# Reshaping an antibody interface on a Bacillaceae recombinase

A lysine sits beside an aspartate in a loop just past a helix rich in methionine and phenylalanine, putting charge at the edge of an otherwise greasy surface. This site belongs to a recombinase family protein from Bacillaceae, possibly a single domain of it, and the binder is an antibody Fv.

Target: MKKKMKAVGYVSVIKKYAKSKEHQKVMQGFQLLCDKKGWELVEIYEDKKESSKDPTPEMARMFREVSMNKDSDIEITIHYAFGGYMVNQKKQDTVSNL

Starting binder: VH: QVQLVQSGAEVKKPGASVKVSCKASGYTFTSYGMHWVRQAPGQGLEYMGWINKKGDDTNYAQKFQGRVTMTRDTSISTVYMEVRRLRSDDTAVYYCATYITQGSVWGQGTLVTVSS VL: DIVMTQSPSSLSASVGDRVTITCRASQNIIYYLHWYQHEPGKAPKLLIYAARFLEGGVTSRFSGSGSGTDFTLTISTLQPEDFATYYCLQDIQEIWTFGGGTKVDIK

The two are predicted to dock like this:
Amino acid sequence: MKKKMKAVGYVSVIKKYAKSKEHQKVMQGFQLLCDKKGWELVEIYEDKKESSKDPTPEMARMFREVSMNKDSDIEITIHYAFGGYMVNQKKQDTVSNL
Amino acid sequence: QVQLVQSGAEVKKPGASVKVSCKASGYTFTSYGMHWVRQAPGQGLEYMGWINKKGDDTNYAQKFQGRVTMTRDTSISTVYMEVRRLRSDDTAVYYCATYITQGSVWGQGTLVTVSS
Amino acid sequence: DIVMTQSPSSLSASVGDRVTITCRASQNIIYYLHWYQHEPGKAPKLLIYAARFLEGGVTSRFSGSGSGTDFTLTISTLQPEDFATYYCLQDIQEIWTFGGGTKVDIK
């Protein structure tokens, strides 16, 4: 049996919506997607903003730790945007909407 | 002081090989791989490839497959990049680079001139 | 391979000008787009990573925006040290691709 590929997620949310049912479904969706694909979800980087113009320090941290670090053992990065999960699979050079 | 120090300029004839060294200091060498980028005169930056932190995996841009070899020697914190069967259009400044927790780090560049 | 198209290829500007440089990717790269400054005879310098984050030690005159395929680097108030060539870079693939560069010359 092959070792599971490791994944991280990213999402931003306006603070007043952070406890909404919609946002809770988004957070659960990262794990559901990883379960369906056979991936190990290691971490979800989440920015909770006061407004859409606020900084996104967790996205910056994810890029420094994972995306720009080619030696990272994280192979999958899942971005939630525009009502969907956008998946980057590092070693397959693929970006897909799911 | 985080540094990447490259070997000196070289002049080569077509058909020869060149091996450029890149010595790291001021960070944990074994935690990071190394990228190589070149710039020919009057041209833009061109990505050549990458060697991982262990030295057991490399990725080369298709243009360089079969002509470029990257290796590393952990005992002296050094990465090597060799270009074989040199042509005049391999004349360029060659850079090593890495991304560490302190940020982006680049070598000073090595001019390789290929002329008959 | 992903093709990165920069525009313009060169421009002339004066100290104090606002400068805007664009980069278009041939396919969706989300925000895996980085901006470099390069002076001949020096190593390239990372300015902006992940489309919009300022690298440590870089002046806030530089800013980046965009996602997907269309990206912009802005220099709010051009200074003498900003006359250089600027490159975008995608790193969403294992093999990176630079744009063709934008040379910013003194007017």
């Amino acid at each position: 049996m092959k070792k599971k590929m490791k994944a991280v997620g990213y999402v931003s949310v306006i603070k007043k919506y952070a406890k909404s049912k919609e946002h809770q479904k988004v957070m659960q969706g990262f794990q559901l997607l990883c379960d369906k694909k056979g991936w190990e979800l290691v971490e979800i980087y989440e920015d909770k903003k006061e407004s859409s113009k606020d900084p996104t320090p967790e996205m910056a941290r994810m890029f420094r730790e994972v995306s720009m670090n080619k030696d990272s053992d994280i192979e999958i990065t899942i971005h939630y945007a525009f009502g969907g999960y956008m998946v980057n699979q590092k070693k397959q050079d693929t970006v897909s909407n799911l | 002081q985080v540094q990447l120090v490259q070997s000196g300029a070289e002049v080569k004839k077509p058909g020869a090989s060149v091996k450029v060294s890149c010595k790291a200091s001021g960070y944990t060498f074994t935690s990071y791989g190394m990228h190589w980028v070149r710039q020919a005169p009057g041209q833009g930056l061109e990505y050549m490839g990458w060697i991982n932190k262990k030295g057991d995996d490399t990725n080369y841009a298709q243009k360089f497959q079969g002509r470029v070899t990257m290796t590393r020697d952990t005992s002296i914190s050094t990465v090597y990049m060799e270009v074989r069967r040199l042509r005049s259009d391999d004349t360029a400044v060659y850079y090593c680079a890495t991304y560490i927790t302190q940020g982006s780090v680049w070598g000073q560049g090595t001019l390789v001139t290929v002329s008959s | 391979d992903i093709v990165m198209t920069q525009s313009p290829s060169s421009l002339s500007a004066s100290v104090g000008d606002r400068v805007t440089i664009t980069c278009r990717a041939s396919q969706n790269i989300i925000y895996y787009l980085h901006w470099y400054q390069h002076e001949p005879g020096k190593a390239p310098k990372l300015l902006i990573y992940a489309a919009r984050f300022l690298e440590g030690g870089v002046t806030s005159r530089f800013s980046g925006s965009g996602s997907g395929t269309d990206f912009t680097l802005t220099i709010s108030t051009l200074q003498p040290e900003d006359f250089a060539t600027y490159y975008c870079l995608q790193d969403i693939q294992e093999i990176w691709t630079f744009g063709g560069g934008t040379k910013v010359d003194i007017k």

All structures and effects here come from a prediction model, and real binding may differ. Numbering is sequential along each chain. Binder residues are labelled heavy or light, and unlabelled residues are the target's.

At the start, the heavy chain meets the K70 and D71 loop, light CDR-L1 and CDR-L2 cover the helix from M59 to M68, and CDR-L3 reaches the strand at D93. Each round is compared with the baseline, the best design so far.

## Round 1: light N28W + Y49H

Relative to the baseline, light N28W + Y49H is predicted to weaken the interaction greatly. Light N28 only grazes M86 and V95, but light Y49, a framework residue, lies across A60, F63, R64 and M68 and hydrogen-bonds to R64. A smaller, more polar histidine may cover that surface poorly, though the variant has no reliable pose to confirm it.

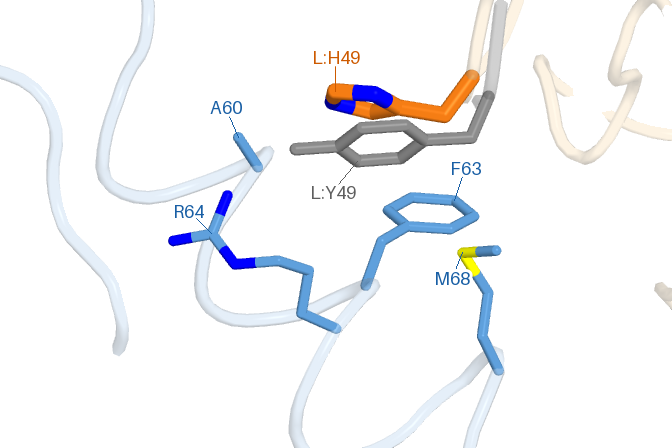
Light Y49H, laid onto the earlier design's pose, by A60, F63, R64 and M68, with the old side chain gray, the new one orange and target residues blue. Each close-up shows one of several predicted models, with close polar atoms joined by dashes; some don't hold up in repeat predictions, and the text doesn't count them.

## Round 2: heavy Y99V + light Y31T + Y32S + E94Q

Were the binder to take on heavy Y99V + light Y31T + Y32S + E94Q, the expected result would be a large loss of binding. The tyrosines being replaced touch M68 (heavy Y99), M59 and F63 (light Y31), and F63, S67 and H79 (light Y32), while light E94 rests against K91. The model cannot place the variant, plausibly because so much aromatic surface goes at once.

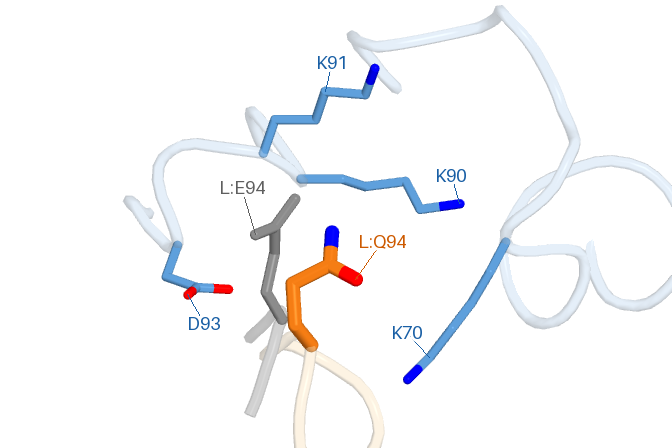
Light E94Q near K70, K90, K91 and D93.

## Round 3: light Y32W + Y49K

The light Y32W + Y49K variant is likely to bind far less avidly than the baseline. Tryptophan lacks the hydroxyl that light Y32 can offer S67 and H79, and lysine at light 49 would bring a positive charge near R64. Either could hurt, but no dependable pose emerges.

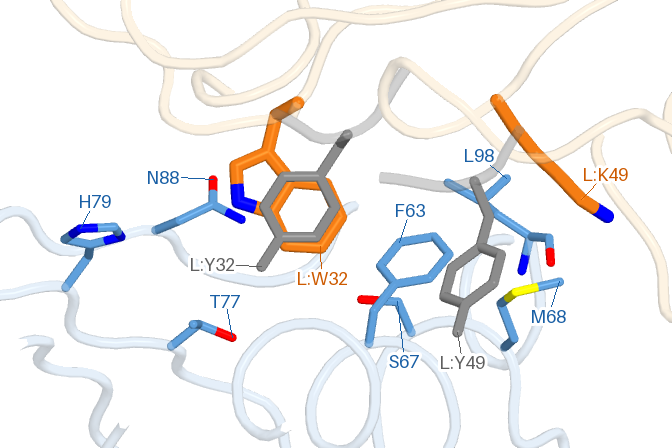
Light Y32W + Y49K among F63, S67, M68 and H79.

## Round 4: heavy Y99W + light I30F

Heavy Y99W + light I30F makes the modelled interaction much weaker. Both enlarge side chains already touching the target, heavy Y99 at M68 and light I30 at H79 and V95. Crowding is a reasonable guess, since the complex no longer settles into a trustworthy arrangement.

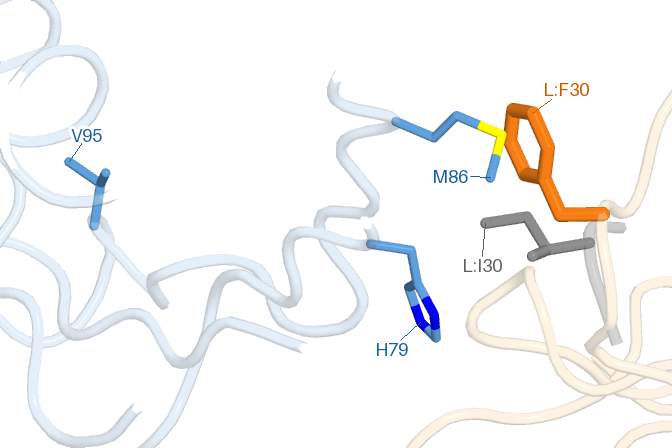
Light I30F beside H79, M86 and V95.

## Round 5: light Q93R + E94I

With light Q93R + E94I, the binder is predicted to gain affinity, and both are carried forward. Light R93 stays against D93, now with a complementary charge. Light I94 keeps the backbone hydrogen bonds to K70 and D93 and extends its contact from K91 to D93. Replacing an acid beside an aspartate may also relieve repulsion.

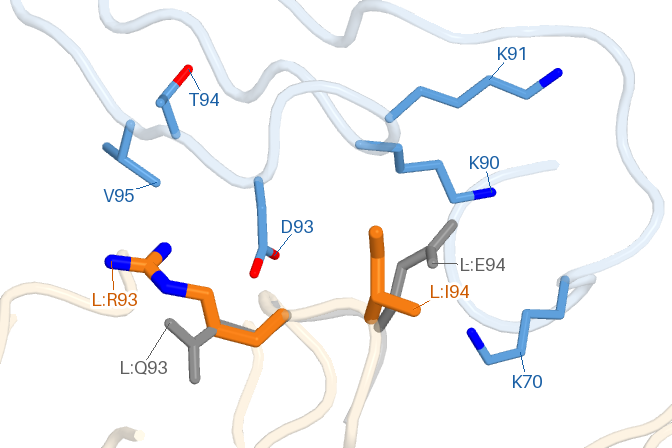
Light Q93R + E94I with K70, K91, D93 and V95.

## Round 6: heavy T101P + light D91N

The heavy T101P + light D91N variant should bind more avidly in the model, and it becomes the baseline. Light D91 only brushes S67 and M68, whereas asparagine hydrogen-bonds to the S67 backbone, as an amide donor can. Light H34 also gains contact with F63. Heavy 101 has no lasting target contact either way, so any contribution from proline is probably indirect.

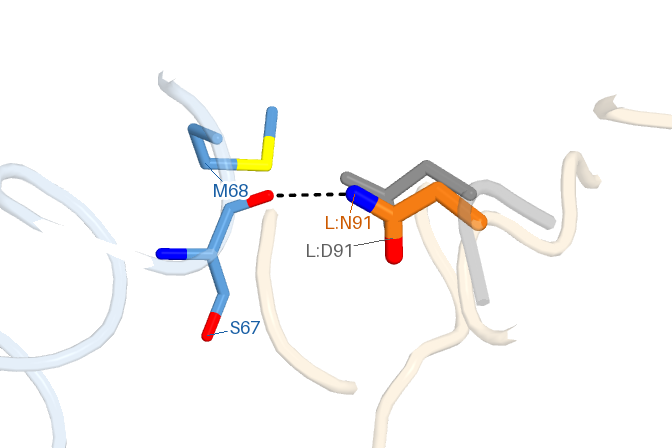
Light D91N next to S67 and M68.

## Round 7: heavy Y99H + light F53Y

Against this baseline, heavy Y99H + light F53Y sharply weakens the predicted interaction. Heavy H99 still touches M68. Light Y53 keeps M59 and gains a hydrogen bond to T56 but gives up A60, and light Y49 loses F63. The new bond may come at the expense of helix coverage, although these small shifts hardly explain so large a drop.

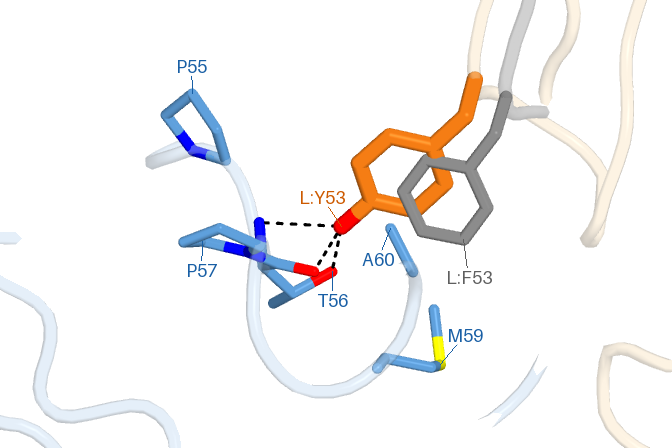
Light F53Y near T56, M59 and A60.

## Round 8: heavy G33L + light Y32W

Adopting heavy G33L + light Y32W would bring a severe loss of computed binding. Heavy G33 hydrogen-bonds to D71 through its backbone, a close approach that leucine might obstruct. Light Y32 by now bonds to H79 and N88. As in round 3, a variant with tryptophan there has no credible pose, though again it has a companion substitution.

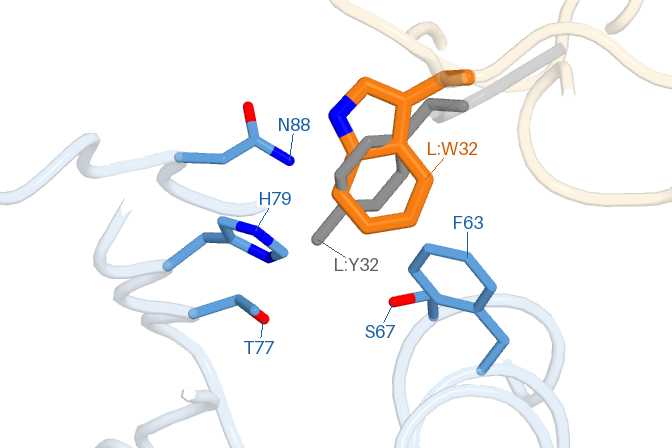
Light Y32W among F63, S67, H79 and N88.

## Round 9: light F53I + W96E

The light F53I + W96E variant is expected to bind more tightly, and both substitutions stay. Light I53 covers M59 and A60 as phenylalanine does, so a ring seems unnecessary. Light E96 preserves the contact with K70 and adds a salt bridge, an attractive explanation for the gain. Light Y31 also reaches H79, while heavy N59 loses its hydrogen bond to K70 and light Y49 lets go of R64.

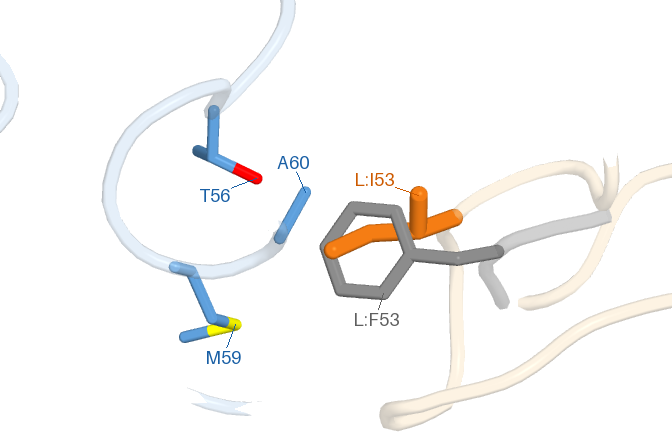
Light F53I by T56, M59 and A60.

## Round 10: heavy Y99R + G103E + light Y31K + Y49F

Relative to the baseline, heavy Y99R + G103E + light Y31K + Y49F strengthens the predicted interaction, and the whole set is kept. Light F49 holds A60 and F63 and recovers R64 and M68, suggesting that the ring matters more than the hydroxyl. Heavy R99 remains against M68, light K31 keeps M59 but leaves F63 and H79, and heavy E103 makes no steady contact. No single substitution can take the credit.

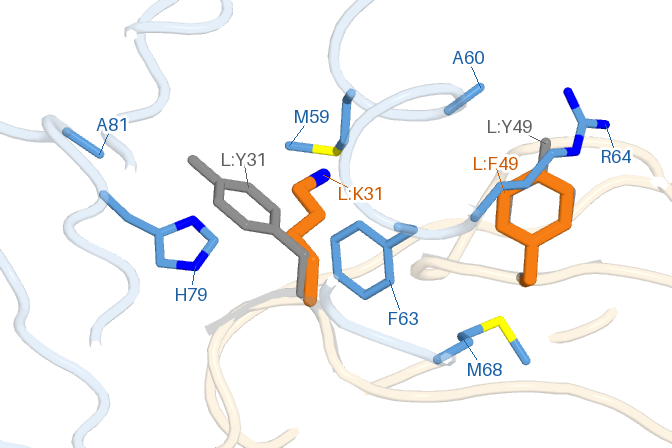
Light Y31K + Y49F along M59, A60, F63, R64 and M68.

## Round 11: light K31H + Y32G

Taking on light K31H + Y32G would cost a great deal of predicted affinity. Light H31 adds F63 to its M59 contact, but light G32 scarcely reaches F63 and loses S67, H79 and N88. Light A50 leaves M59, and heavy R99 comes near the like-charged K70. New backbone bonds from CDR-L3 to N88 and K70 apparently cannot make up for the missing tyrosine.

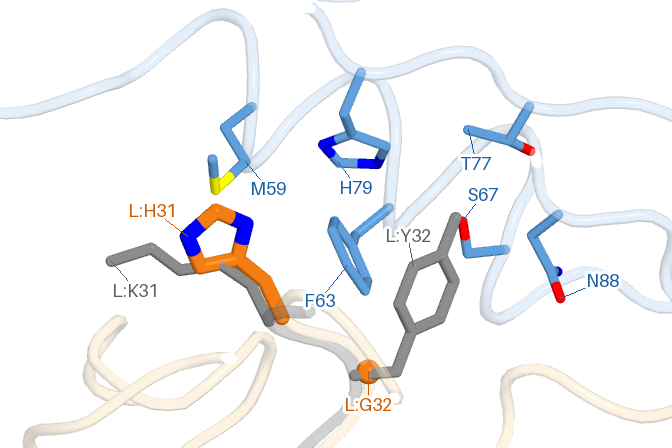
Light K31H + Y32G with M59, F63, S67, H79 and N88.

## Round 12: light N28G + K31H + N91G + E96F

The light N28G + K31H + N91G + E96F variant is likely to bind much more weakly. Light 28 remains marginal and light H31 keeps M59. Light G91, however, loses the bond to the S67 backbone, and light F96 touches K70 without a salt bridge. Light Y32 also loses its bond to N88. These polar losses probably outweigh a new contact between heavy Q102 and R64.

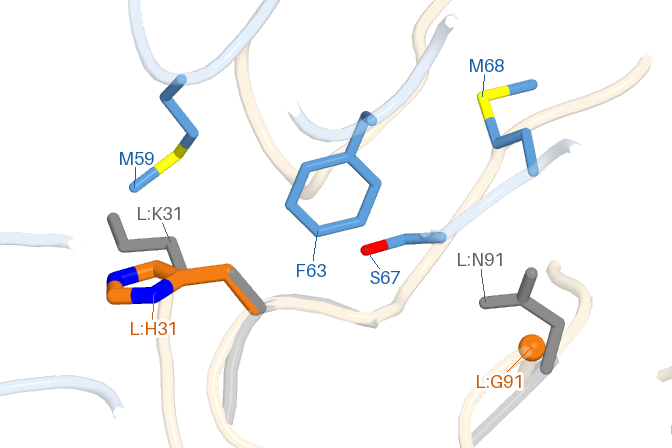
Light K31H + N91G near M59, F63, S67 and M68.

## Round 13: heavy Y32H + light A50Y

Heavy Y32H + light A50Y leaves the computed interaction far weaker. Heavy 32 stays peripheral to D71. Light Y50 keeps alanine's contacts with M59 and F63, adds M62 and hydrogen-bonds to S67. Its neighbours seem to pay for the bulk: light K31 loses M59, and light Y32 loses F63 and its bond to N88.

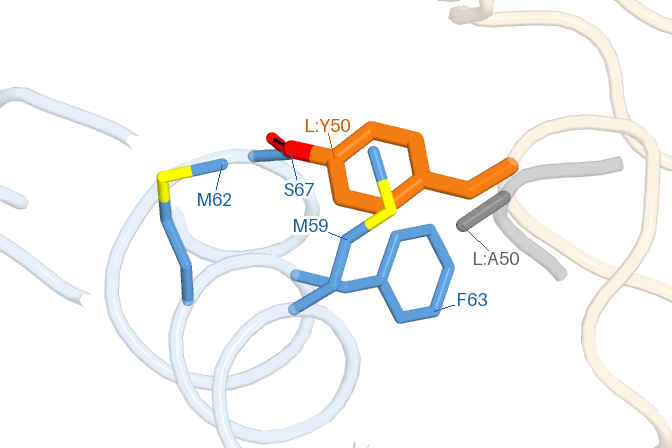
Light A50Y against M59, M62, F63 and S67.

## Round 14: heavy D57Y + R99N + light I30L + H34Y

Were the binder to take on heavy D57Y + R99N + light I30L + H34Y, predicted binding would hardly change, so the baseline stands. Heavy N99 adds a bond to the M68 backbone, light L30 adds V95, and the CDR-H3 backbone bonds to R64. Light Y34 keeps F63 and M68, and heavy Y57 has no stable contact. Light Y32 loses its N88 bond, which may offset the gains.

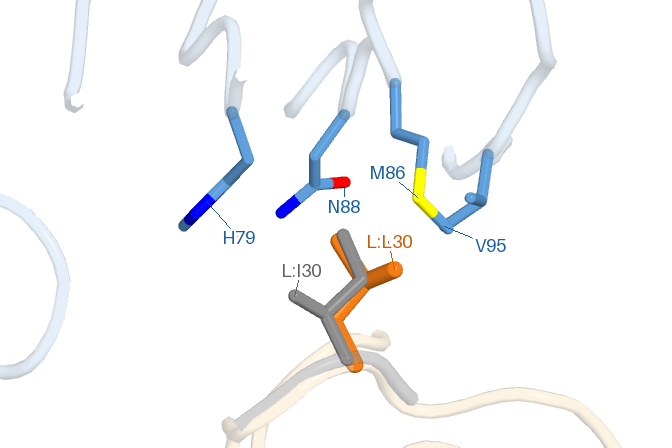
Light I30L beside H79, M86, N88 and V95.

## Round 15: light Y32H + N91S

The light Y32H + N91S variant is expected to bind less avidly than the baseline. Light H32 still lies against F63 and S67 but no longer reaches H79 or N88, and light S91 loses the S67 backbone bond. The drop is milder than in round 11, perhaps because a ring remains at light 32.

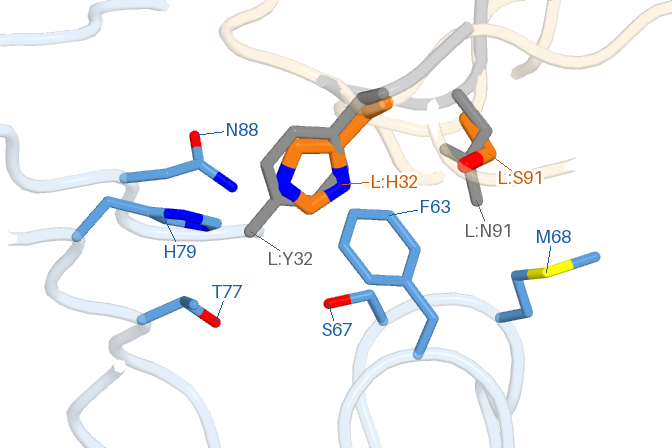
Light Y32H + N91S with F63, S67, H79 and N88.

## Round 16: heavy G33A + W50F

Heavy G33A + W50F makes the modelled interaction neither stronger nor weaker, and is not kept. Heavy A33 retains the backbone bond to D71 and adds contact with K70, so a methyl group appears to fit. Heavy F50 keeps K70 but loses D71, and light E96 loses its close fit against K70 while keeping the salt bridge.

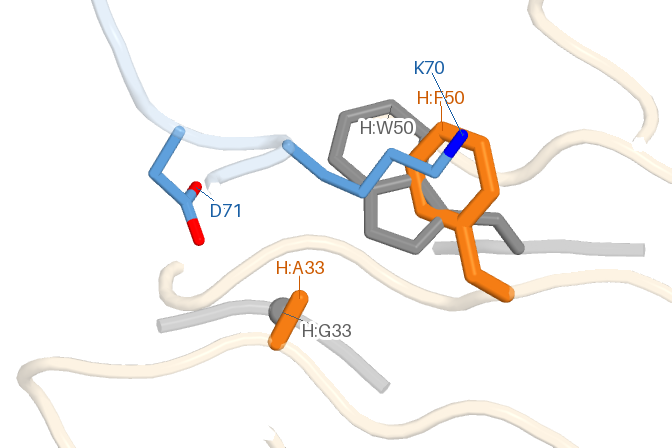
Heavy G33A + W50F at K70 and D71.

## Round 17: heavy S31G + Y32F

With heavy S31G + Y32F, no real change in binding is predicted, and the baseline holds. Both CDR-H1 positions only skim D71 before and after, and heavy F32 drops a faint contact with N69. The lost hydroxyls seem to contribute little.

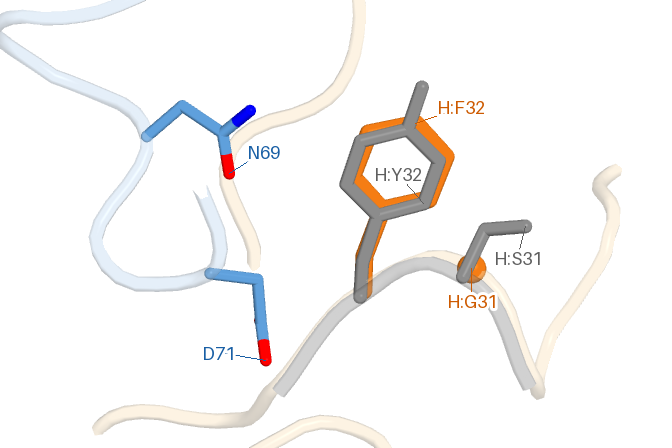
Heavy S31G + Y32F near N69 and D71.

## What the predictions favor

The best design comes from round 10. It has a confidently modelled interface and is predicted to bind far better than the start, carrying heavy Y99R + T101P + G103E and light Y31K + Y49F + F53I + D91N + Q93R + E94I + W96E.

Final binder: VH: QVQLVQSGAEVKKPGASVKVSCKASGYTFTSYGMHWVRQAPGQGLEYMGWINKKGDDTNYAQKFQGRVTMTRDTSISTVYMEVRRLRSDDTAVYYCATRIPQESVWGQGTLVTVSS VL: DIVMTQSPSSLSASVGDRVTITCRASQNIIKYLHWYQHEPGKAPKLLIFAARILEGGVTSRFSGSGSGTDFTLTISTLQPEDFATYYCLQNIRIIETFGGGTKVDIK

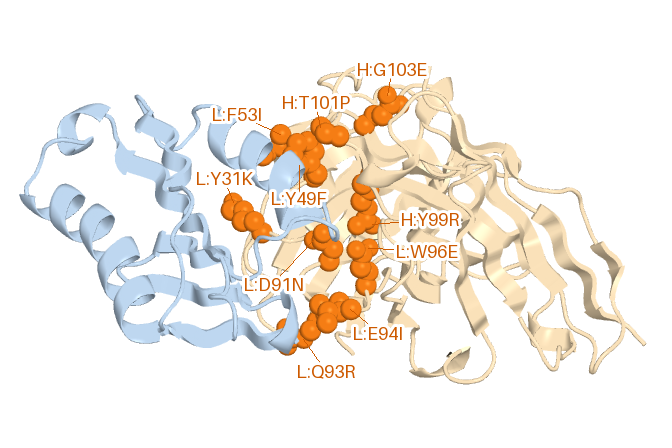
The whole final complex, with the target pale blue, the binder pale orange and the side chains that differ from the start as orange spheres.

Because the substitutions come in groups, each preference is an inference. On the helix, the predictions favor nonpolar cover of modest size: phenylalanine at light 49, alanine at light 50 and isoleucine at light 53. Tyrosine at light 32 links F63 and S67 to H79 and N88, and every variant replacing it fares worse.

Polar groups do best with defined partners: asparagine at light 91 for the S67 backbone, arginine at light 93 by D93, and glutamate at light 96 for K70. Isoleucine suits light 94, whose backbone bonds to K70 and D93. A small residue at heavy 33 preserves the bond to D71, while heavy 99 accepts arginine or asparagine against M68.

The changes to avoid are replacing light Y32, stripping the polar groups from light 91 and 96, and adding bulk at light 50 or heavy 33, even when a larger side chain makes new contacts of its own.